Building a minibinder interface on a UPF0102 protein

A phenylalanine on one of the target's helices offers a binder a broad, nonpolar ring amid arginines, a histidine and glycine-rich loop. The target is the UPF0102 protein AX767_08530 from Comamonadaceae, and the binder is a helical miniprotein of 80 residues. All structures and outcomes here are computed predictions, not laboratory measurements.

Target sequence: MGFLQNNNRTAGSATTTTTKQRGDAAEDAALAHLQDAGLVLVARNYRTPGRGGGEIDLIMRDPRDGTLAFVEVRQRASGTHGGAGGSITHVKQRRIVFAARHYLGRLRSLPPCRFDVVLVEAGTIEWLQGAFDAG

Starting binder: MSEEEKLKKKQKEFLKEFRKLKKEVEKKLETDPEFTEGMAELIRKLLKEMEEFIENAEDVEDAEVYFEHAKEQMEDILSR

A model of the two together, with the target as the first chain:
């Protein structure tokens, strides 16, 4: 029982939820969705160092065949079009691919892998498997 | 010395050492049967990208971070 669960939180609707808190909630929801689909978490917030480095929100493994899914989680306001919301910029794709190569370069052998996007929009989740490739 | 001159000097130093290690890694990729063609090609792409990060770093701190990270990865590959 949290102290404070309490109803003191109803006044908290006047307290703005930060962009970081909303992004963390979206990543938590995406993770739960992927785990319910049978994937296993390998790493969260994987980064190479430096301001220009790469970053991957979630690295998941499918235990059925060992495939690694490098997952980008995106949160959008309701009502935006899903097609444009499913694509990410070439700059962002290159950063994700770089981080993935960095991660894969640490392994002794190269498993199958793919790049996924999870869109979190107003309580719904759309999972786009293989949304882009290493190009 | 200006910040730009300091950066260029550091990049030159880091790239010299990076390229020295890169040659050792490339030789290992060519001769060691533990590395499959797919893994060797992945590592070659990674080496190219790491070199570009060092070359295009915006300040000395980033250049040093990129170089030290690249060195660690190359030394790990060489130890396999």
């Amino acid at each position: 029982m949290g102290f404070l669960q309490n109803n003191n939180r109803t006044a908290g609707s006047a307290t703005t939820t930060t962009t970081k808190q909303r992004g963390d909630a979206a990543e938590d929801a995406a993770l739960a969705h992927l785990q319910d689909a049978g994937l296993v978490l390998v790493a969260r917030n994987y980064r190479t160092p430096g301001r220009g480095g790469g970053e991957i929100d979630l690295i998941m493994r499918d235990p059925r065949d060992g495939t690694l899914a490098f997952v980008e989680v995106r949160q959008r306001a309701s009502g935006t079009h899903g097609g444009a919301g499913g694509s990410i910029t070439h700059v962002k794709q290159r950063r994700i691919v770089f981080a993935a190569r960095h991660y894969l370069g640490r392994l002794r052998s190269l498993p199958p892998c793919r790049f996924d996007v999870v869109l979190v929009e107003a309580g719904t989740i759309e999972w786009l498997q293989g949304a882009f490739d290493a190009g | 010395m200006s910040e730009e001159e300091k950066l260029k000097k550091k990049q030159k130093e880091f790239l010299k050492e990076f390229r020295k290690l890169k040659k050792e890694v490339e030789k290992k990729l060519e001769t060691d049967p533990e590395f499959t063609e797919g893994m060797a090609e992945l590592i070659r792409k990674l080496l190219k990208e790491m070199e570009e990060f060092i070359e295009n770093a915006e300040d000395v701190e980033d250049a040093e971070v990129y170089f030290e990270h690249a060195k660690e990865q190359m030394e790990d590959i060489l130890s396999r």

That ring is the target's Phe98. Its helix also carries Arg101, His102 and Arg106, and a neighboring loop runs through Pro49 and Arg51. The binder meets this surface mainly with its second and third helices. Each step tests one mutation against the template, the best design so far.

We begin with the binder's Leu42 to Asn, and modeling suggests a large loss of affinity. Leu42, on the second helix, rests against the target's Leu104 and Leu110. With asparagine, no reliable complex emerges, probably because a polar amide is a poor partner for these hydrocarbon side chains.

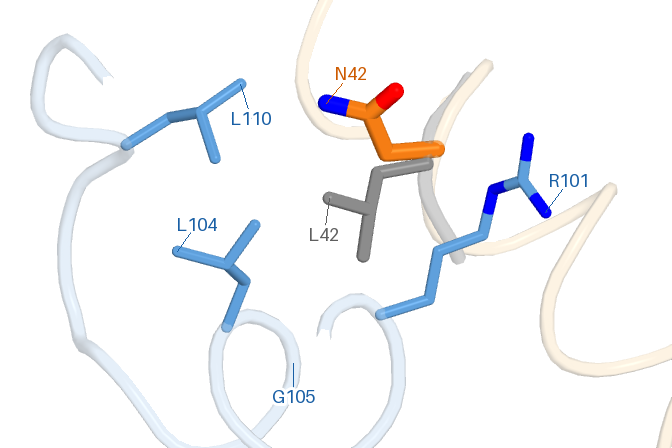
Leu42 to Asn, overlaid on the template's pose near target Leu104 and Leu110, with the old side chain gray, the new one orange and target residues blue. Only one of the repeated predictions is pictured each time, with dashes for its possible hydrogen bonds; the text goes by what most predictions agree on, which may be fewer bonds.

Asp62 to Trp is worth a look, because it is predicted to impair binding severely. The binder's Asp62, on the third helix, forms a salt bridge with the target's Arg51. Tryptophan removes the charge and adds much bulk, and either change could explain why the variant cannot be placed with confidence.

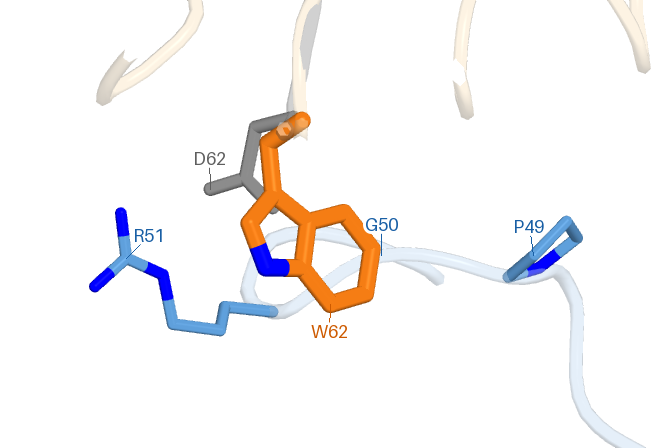
Asp62 to Trp, overlaid on the template's pose beside target Pro49, Gly50 and Arg51.

The Leu46 to Tyr variant is expected to bind far less strongly. Leu46, on the binder's second helix, nestles among the target's Phe98, Arg101 and His102. Tyrosine gives no dependable pose, which suggests that its longer, hydroxyl-tipped ring does not fit this space.

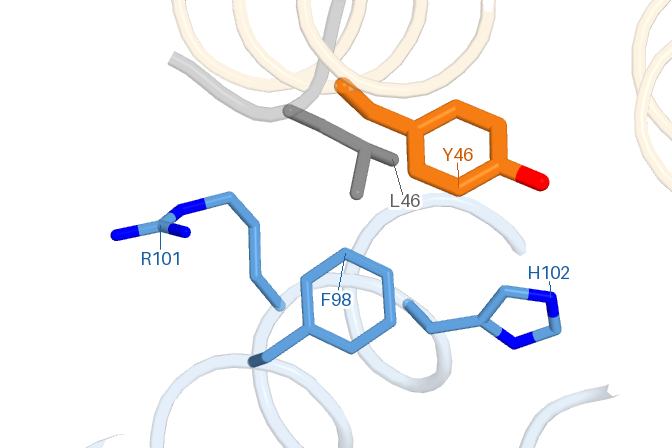
Leu46 to Tyr, with target Phe98, Arg101 and His102.

Put simply, His69 to Phe makes the modeled binder stick more tightly. On the third helix, histidine touches the target's Pro49 and hydrogen-bonds to its His102. Phenylalanine gives up the bond but still touches both residues, and it also reaches Thr48 and Phe98. Broader nonpolar contact, bridging the target's loop and helix, seems to outweigh the polar link. This variant becomes the template.

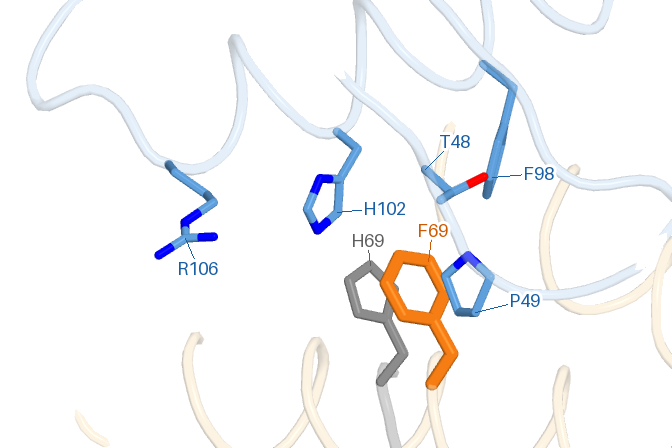
His69 to Phe, with target Thr48, Pro49, Phe98 and His102.

For Glu49 to Met, modeling suggests a steep fall in affinity. The binder's Glu49, on the second helix, lies against the target's Phe98 and makes a salt bridge with Arg101. Methionine cannot pair charges, which may matter in this template, but the variant's pose is too uncertain to show the cause.

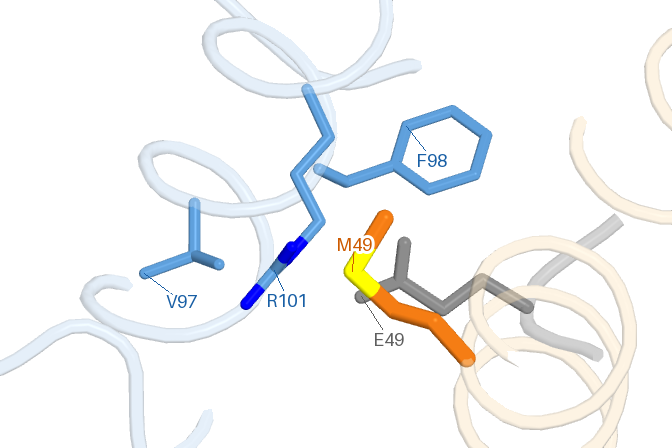
Glu49 to Met, with target Val97, Phe98 and Arg101.

Phe53 to Asn deserves attention, because it greatly weakens predicted binding. The binder's Phe53, further along the same helix, covers the target's Gly52 and Phe98. Glycine leaves the backbone open to a flat ring, and a small amide presumably cannot supply that cover. No credible complex is found.

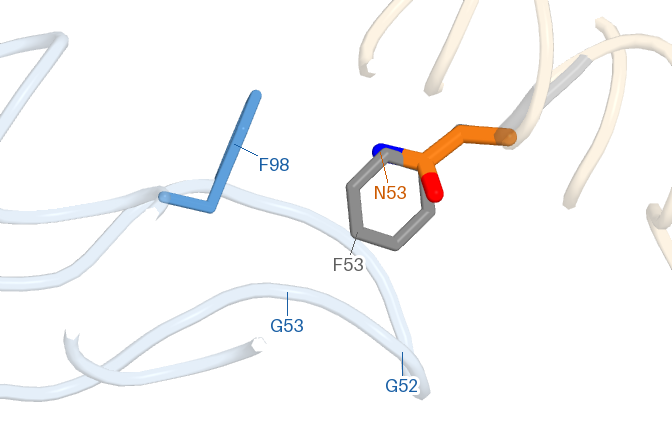
Phe53 to Asn, overlaid on the template's pose near target Gly52, Gly53 and Phe98.

The Lys45 to His variant probably binds much less strongly, according to the model. Lys45, also on the second helix, leans on the target's Arg101 despite their shared positive charge. Histidine should ease the repulsion, yet the pose becomes unreliable. Perhaps lysine's long, flexible chain is useful here; the contacts do not settle it.

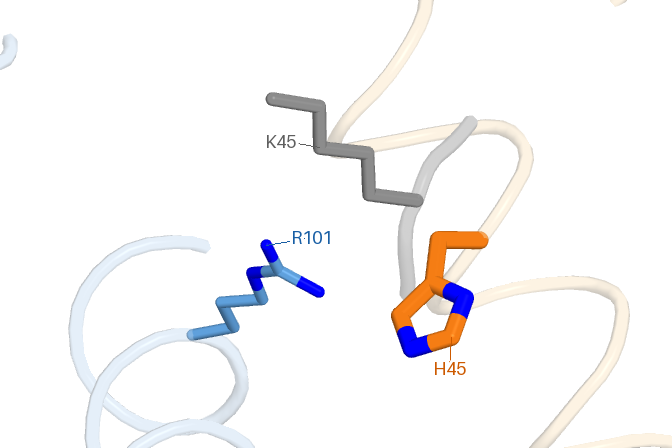
Lys45 to His, beside target Arg101.

In short, Glu49 to Phe gives the binder a far looser predicted grip. An aromatic ring might seem a natural neighbor for the target's Phe98, but no trustworthy arrangement appears. The rigid bulk may fit poorly, and the salt bridge to Arg101 is forfeited too.

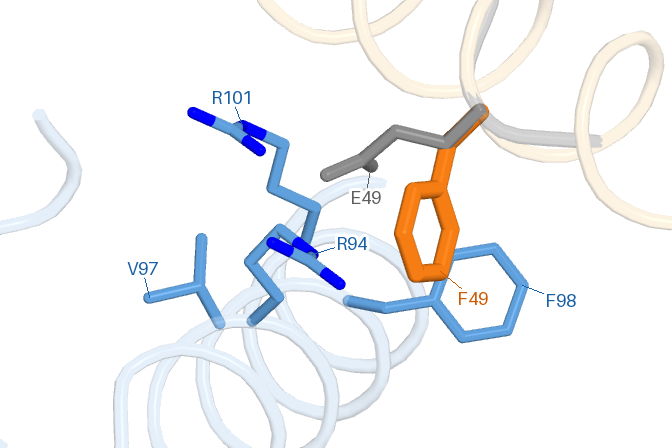
Glu49 to Phe, overlaid on the template's pose near target Arg94, Phe98 and Arg101.

Modeling suggests that, with Glu49 to Lys, the binder loses much of its affinity. The mutation puts a positive charge where a negative one meets the target's Arg101, with Arg94 nearby. Repulsion is a plausible reason that no convincing pose results.

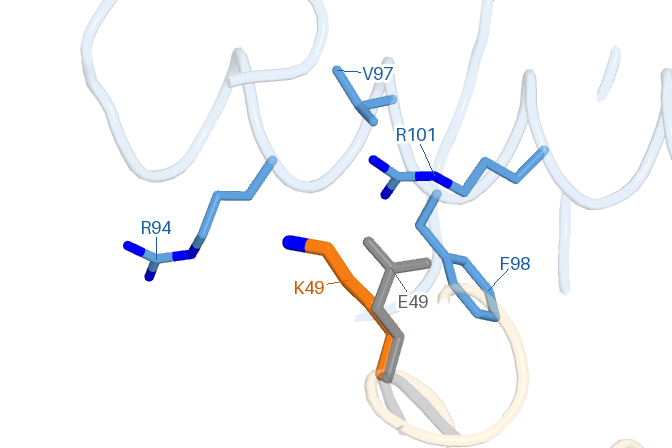
Glu49 to Lys, overlaid on the template's pose near target Arg94, Phe98 and Arg101.

Gln73 to Phe is worth a look, because it improves predicted binding. Glutamine, on the binder's third helix, touches and hydrogen-bonds to the target's His102. Phenylalanine loses the bond but spreads across His102, Gly105 and Arg106. Elsewhere, the binder's Arg80 gains contact with Arg106 and a hydrogen bond to the Leu107 backbone, while Glu49 keeps its salt bridge with Arg101 but no longer lies snugly against it. Wider coverage of the target helix likely explains the gain. The template now carries both Phe69 and Phe73.

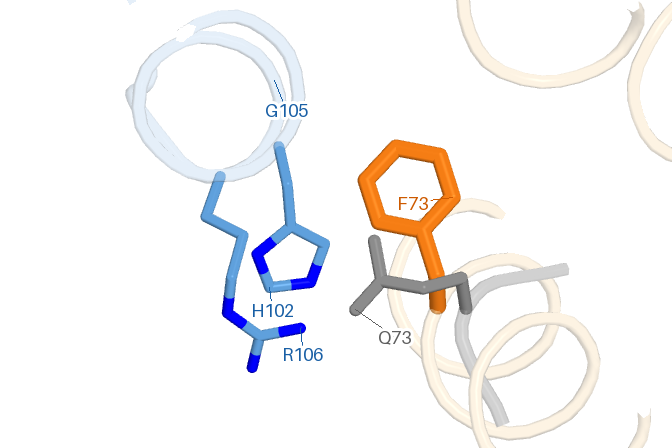
Gln73 to Phe, with target His102, Gly105 and Arg106.

Made on this new template, the Glu49 to Met variant is expected to bind about as strongly as its parent. Methionine trades the salt bridge for contact along the target's Arg94, Val97, Phe98 and Arg101, and the binder's Glu34 picks up a salt bridge with Arg108. The same mutation was very costly before, so Phe73 appears to make the interface more forgiving. With no gain, the template keeps Glu49.

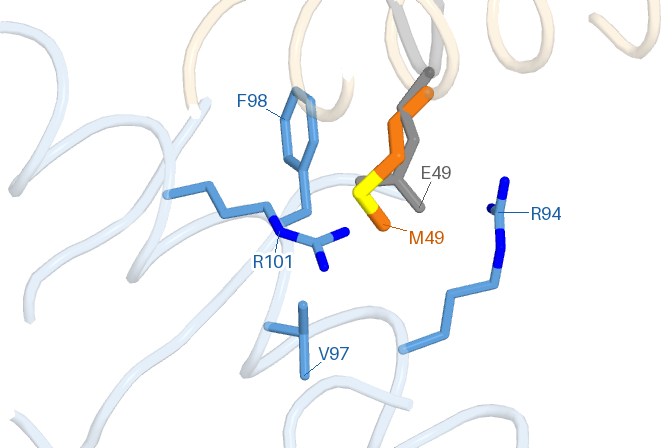
Glu49 to Met in the Phe73 template, with target Arg94, Val97, Phe98 and Arg101.

Put simply, Glu49 to Arg makes the modeled binder stick far less tightly. The salt bridge to the target's Arg101 is impossible, and the complex cannot be modeled reliably. As with lysine, a positive side chain seems unwelcome among the target's arginines.

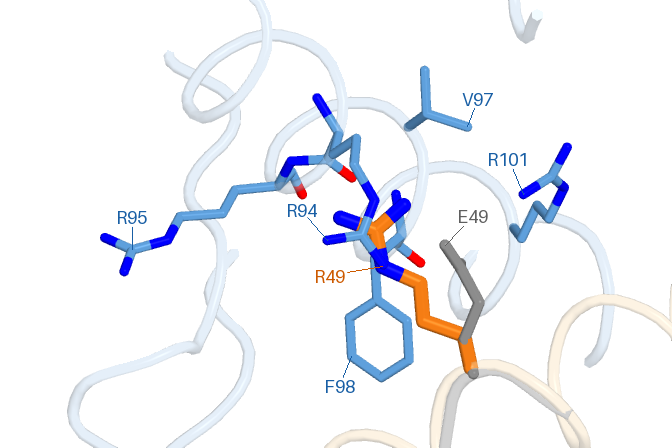
Glu49 to Arg, overlaid on the template's pose near target Arg94, Arg95, Phe98 and Arg101.

With Glu49 to Thr, modeling suggests that the binder roughly retains its affinity. Threonine keeps only the contact with the target's Phe98. The Arg101 salt bridge is thus apparently dispensable in this template, though dropping it brings no benefit, and Glu49 stays.

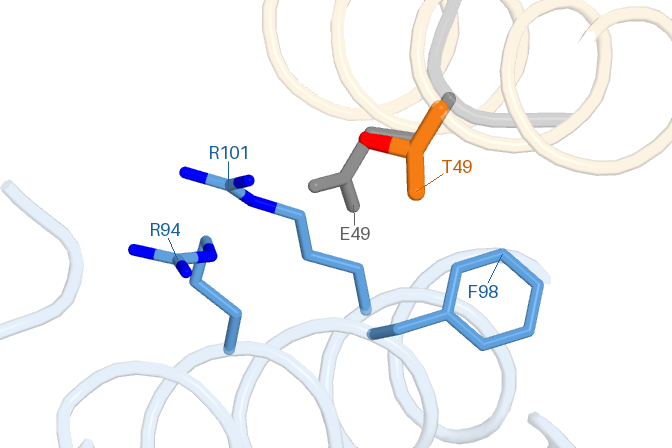
Glu49 to Thr, with target Arg94, Phe98 and Arg101.

Arg80 to Gln merits a look, because it sharply reduces predicted binding. Arg80, the binder's last residue, hydrogen-bonds to the backbone of the target's Gly105 and Leu107 and lies along Arg106. Glutamine can donate hydrogen bonds but is shorter and uncharged, which may be why the variant finds no secure placement.

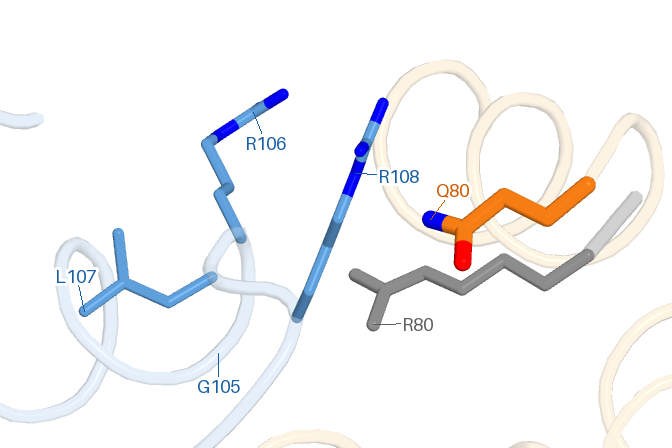
Arg80 to Gln, with target Gly105, Arg106, Leu107 and Arg108.

The Glu58 to Tyr variant probably binds about as strongly, by prediction. Glu58, in the loop between the binder's second and third helices, has a salt bridge with the target's Arg51, and tyrosine rests against that arginine instead. The binder's Asp59 and Asp62 also lose their salt bridges to Arg51, while Asp62 and Tyr66 gain hydrogen bonds to its backbone. The exchange seems to balance out, and the template is unchanged.

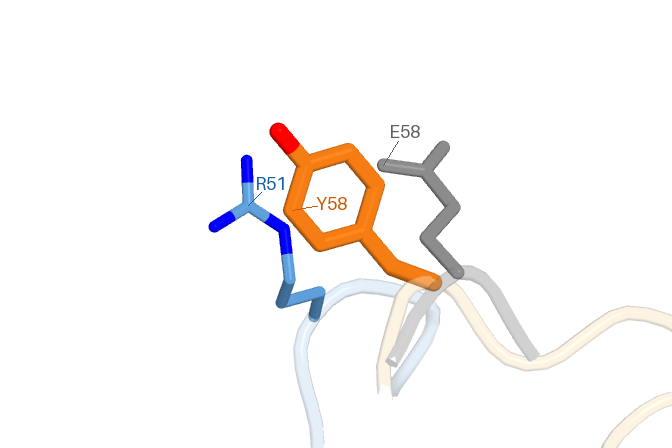
Glu58 to Tyr, beside target Arg51.

In short, Glu49 to Leu leaves the binder with a much weaker predicted hold. No believable pose replaces glutamate's contacts with the target's Phe98 and Arg101. Lost charge alone cannot explain this, since methionine and threonine are tolerated in the same template. Leucine's shape may be at fault, but that is conjecture.

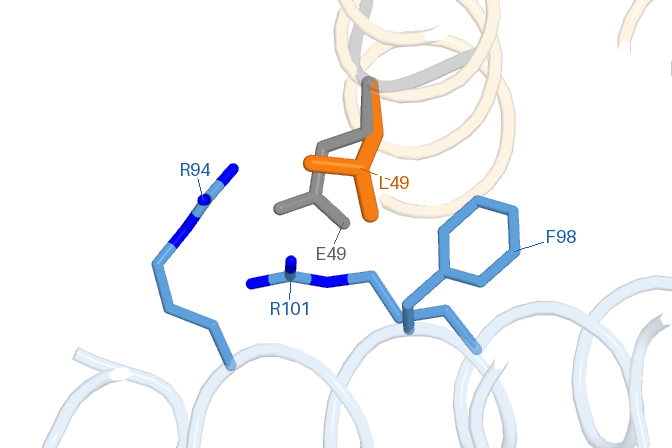
Glu49 to Leu, overlaid on the template's pose near target Arg94, Phe98 and Arg101.

Modeling suggests that Glu34 to Asp leaves affinity about the same. Glu34, in a binder loop, only grazes the target's Arg108, and the shorter aspartate makes no lasting contact. Little seems to be at stake at this edge, and the mutation is not carried forward.

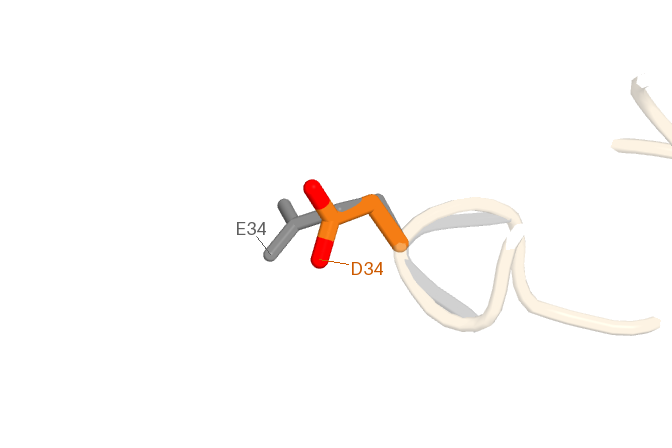
Glu34 to Asp, with no target residue near enough to be drawn.

Arg80 to Trp is worth examining, because it badly impairs predicted binding. Tryptophan offers a large surface but lacks the charged, flexible tip suited to the backbone of the target's Gly105 and Leu107, and its pose is uncertain. Together with the glutamine result, this suggests that neither bulk nor polarity alone replaces arginine.

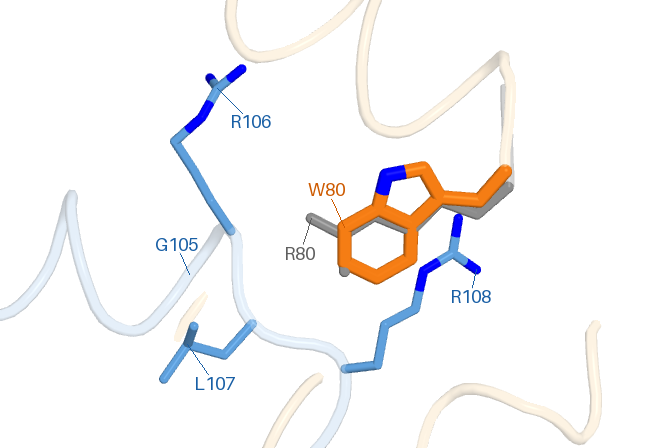
Arg80 to Trp, with target Gly105, Arg106, Leu107 and Arg108.

The best design overall combines His69 to Phe with Gln73 to Phe. It is predicted to bind far better than the starting binder, with a confidently modeled interface.

Final binder: MSEEEKLKKKQKEFLKEFRKLKKEVEKKLETDPEFTEGMAELIRKLLKEMEEFIENAEDVEDAEVYFEFAKEFMEDILSR

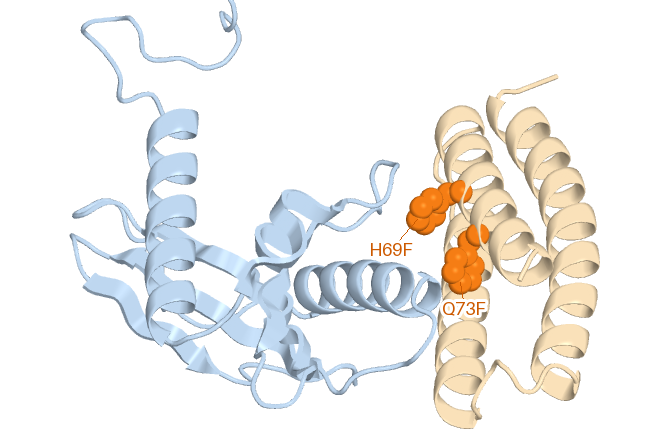
The final complex, with the target pale blue, the binder pale orange and the mutated side chains, Phe69 and Phe73, as orange spheres.

For this target, the predictions favor a nonpolar center. Phenylalanines at binder positions 53, 69 and 73 cover the target's Phe98, His102 and adjoining residues, and at 69 and 73 they outperform side chains that hydrogen-bond to His102. Leucine suits position 42, against the target's Leu104 and Leu110, and position 46, beside Phe98. Around that center, the models favor keeping the binder's Lys45, its Asp62 by the target's Arg51, and its Arg80 against the backbone of Gly105 and Leu107. Glutamate is the safest choice at binder position 49, although methionine and threonine pass once Phe73 is present, and positions 34 and 58 show some latitude. The predictions argue against small polar replacements at 42 and 53, large rings at 46, 49, 62 and 80, and leucine or a positive charge at 49.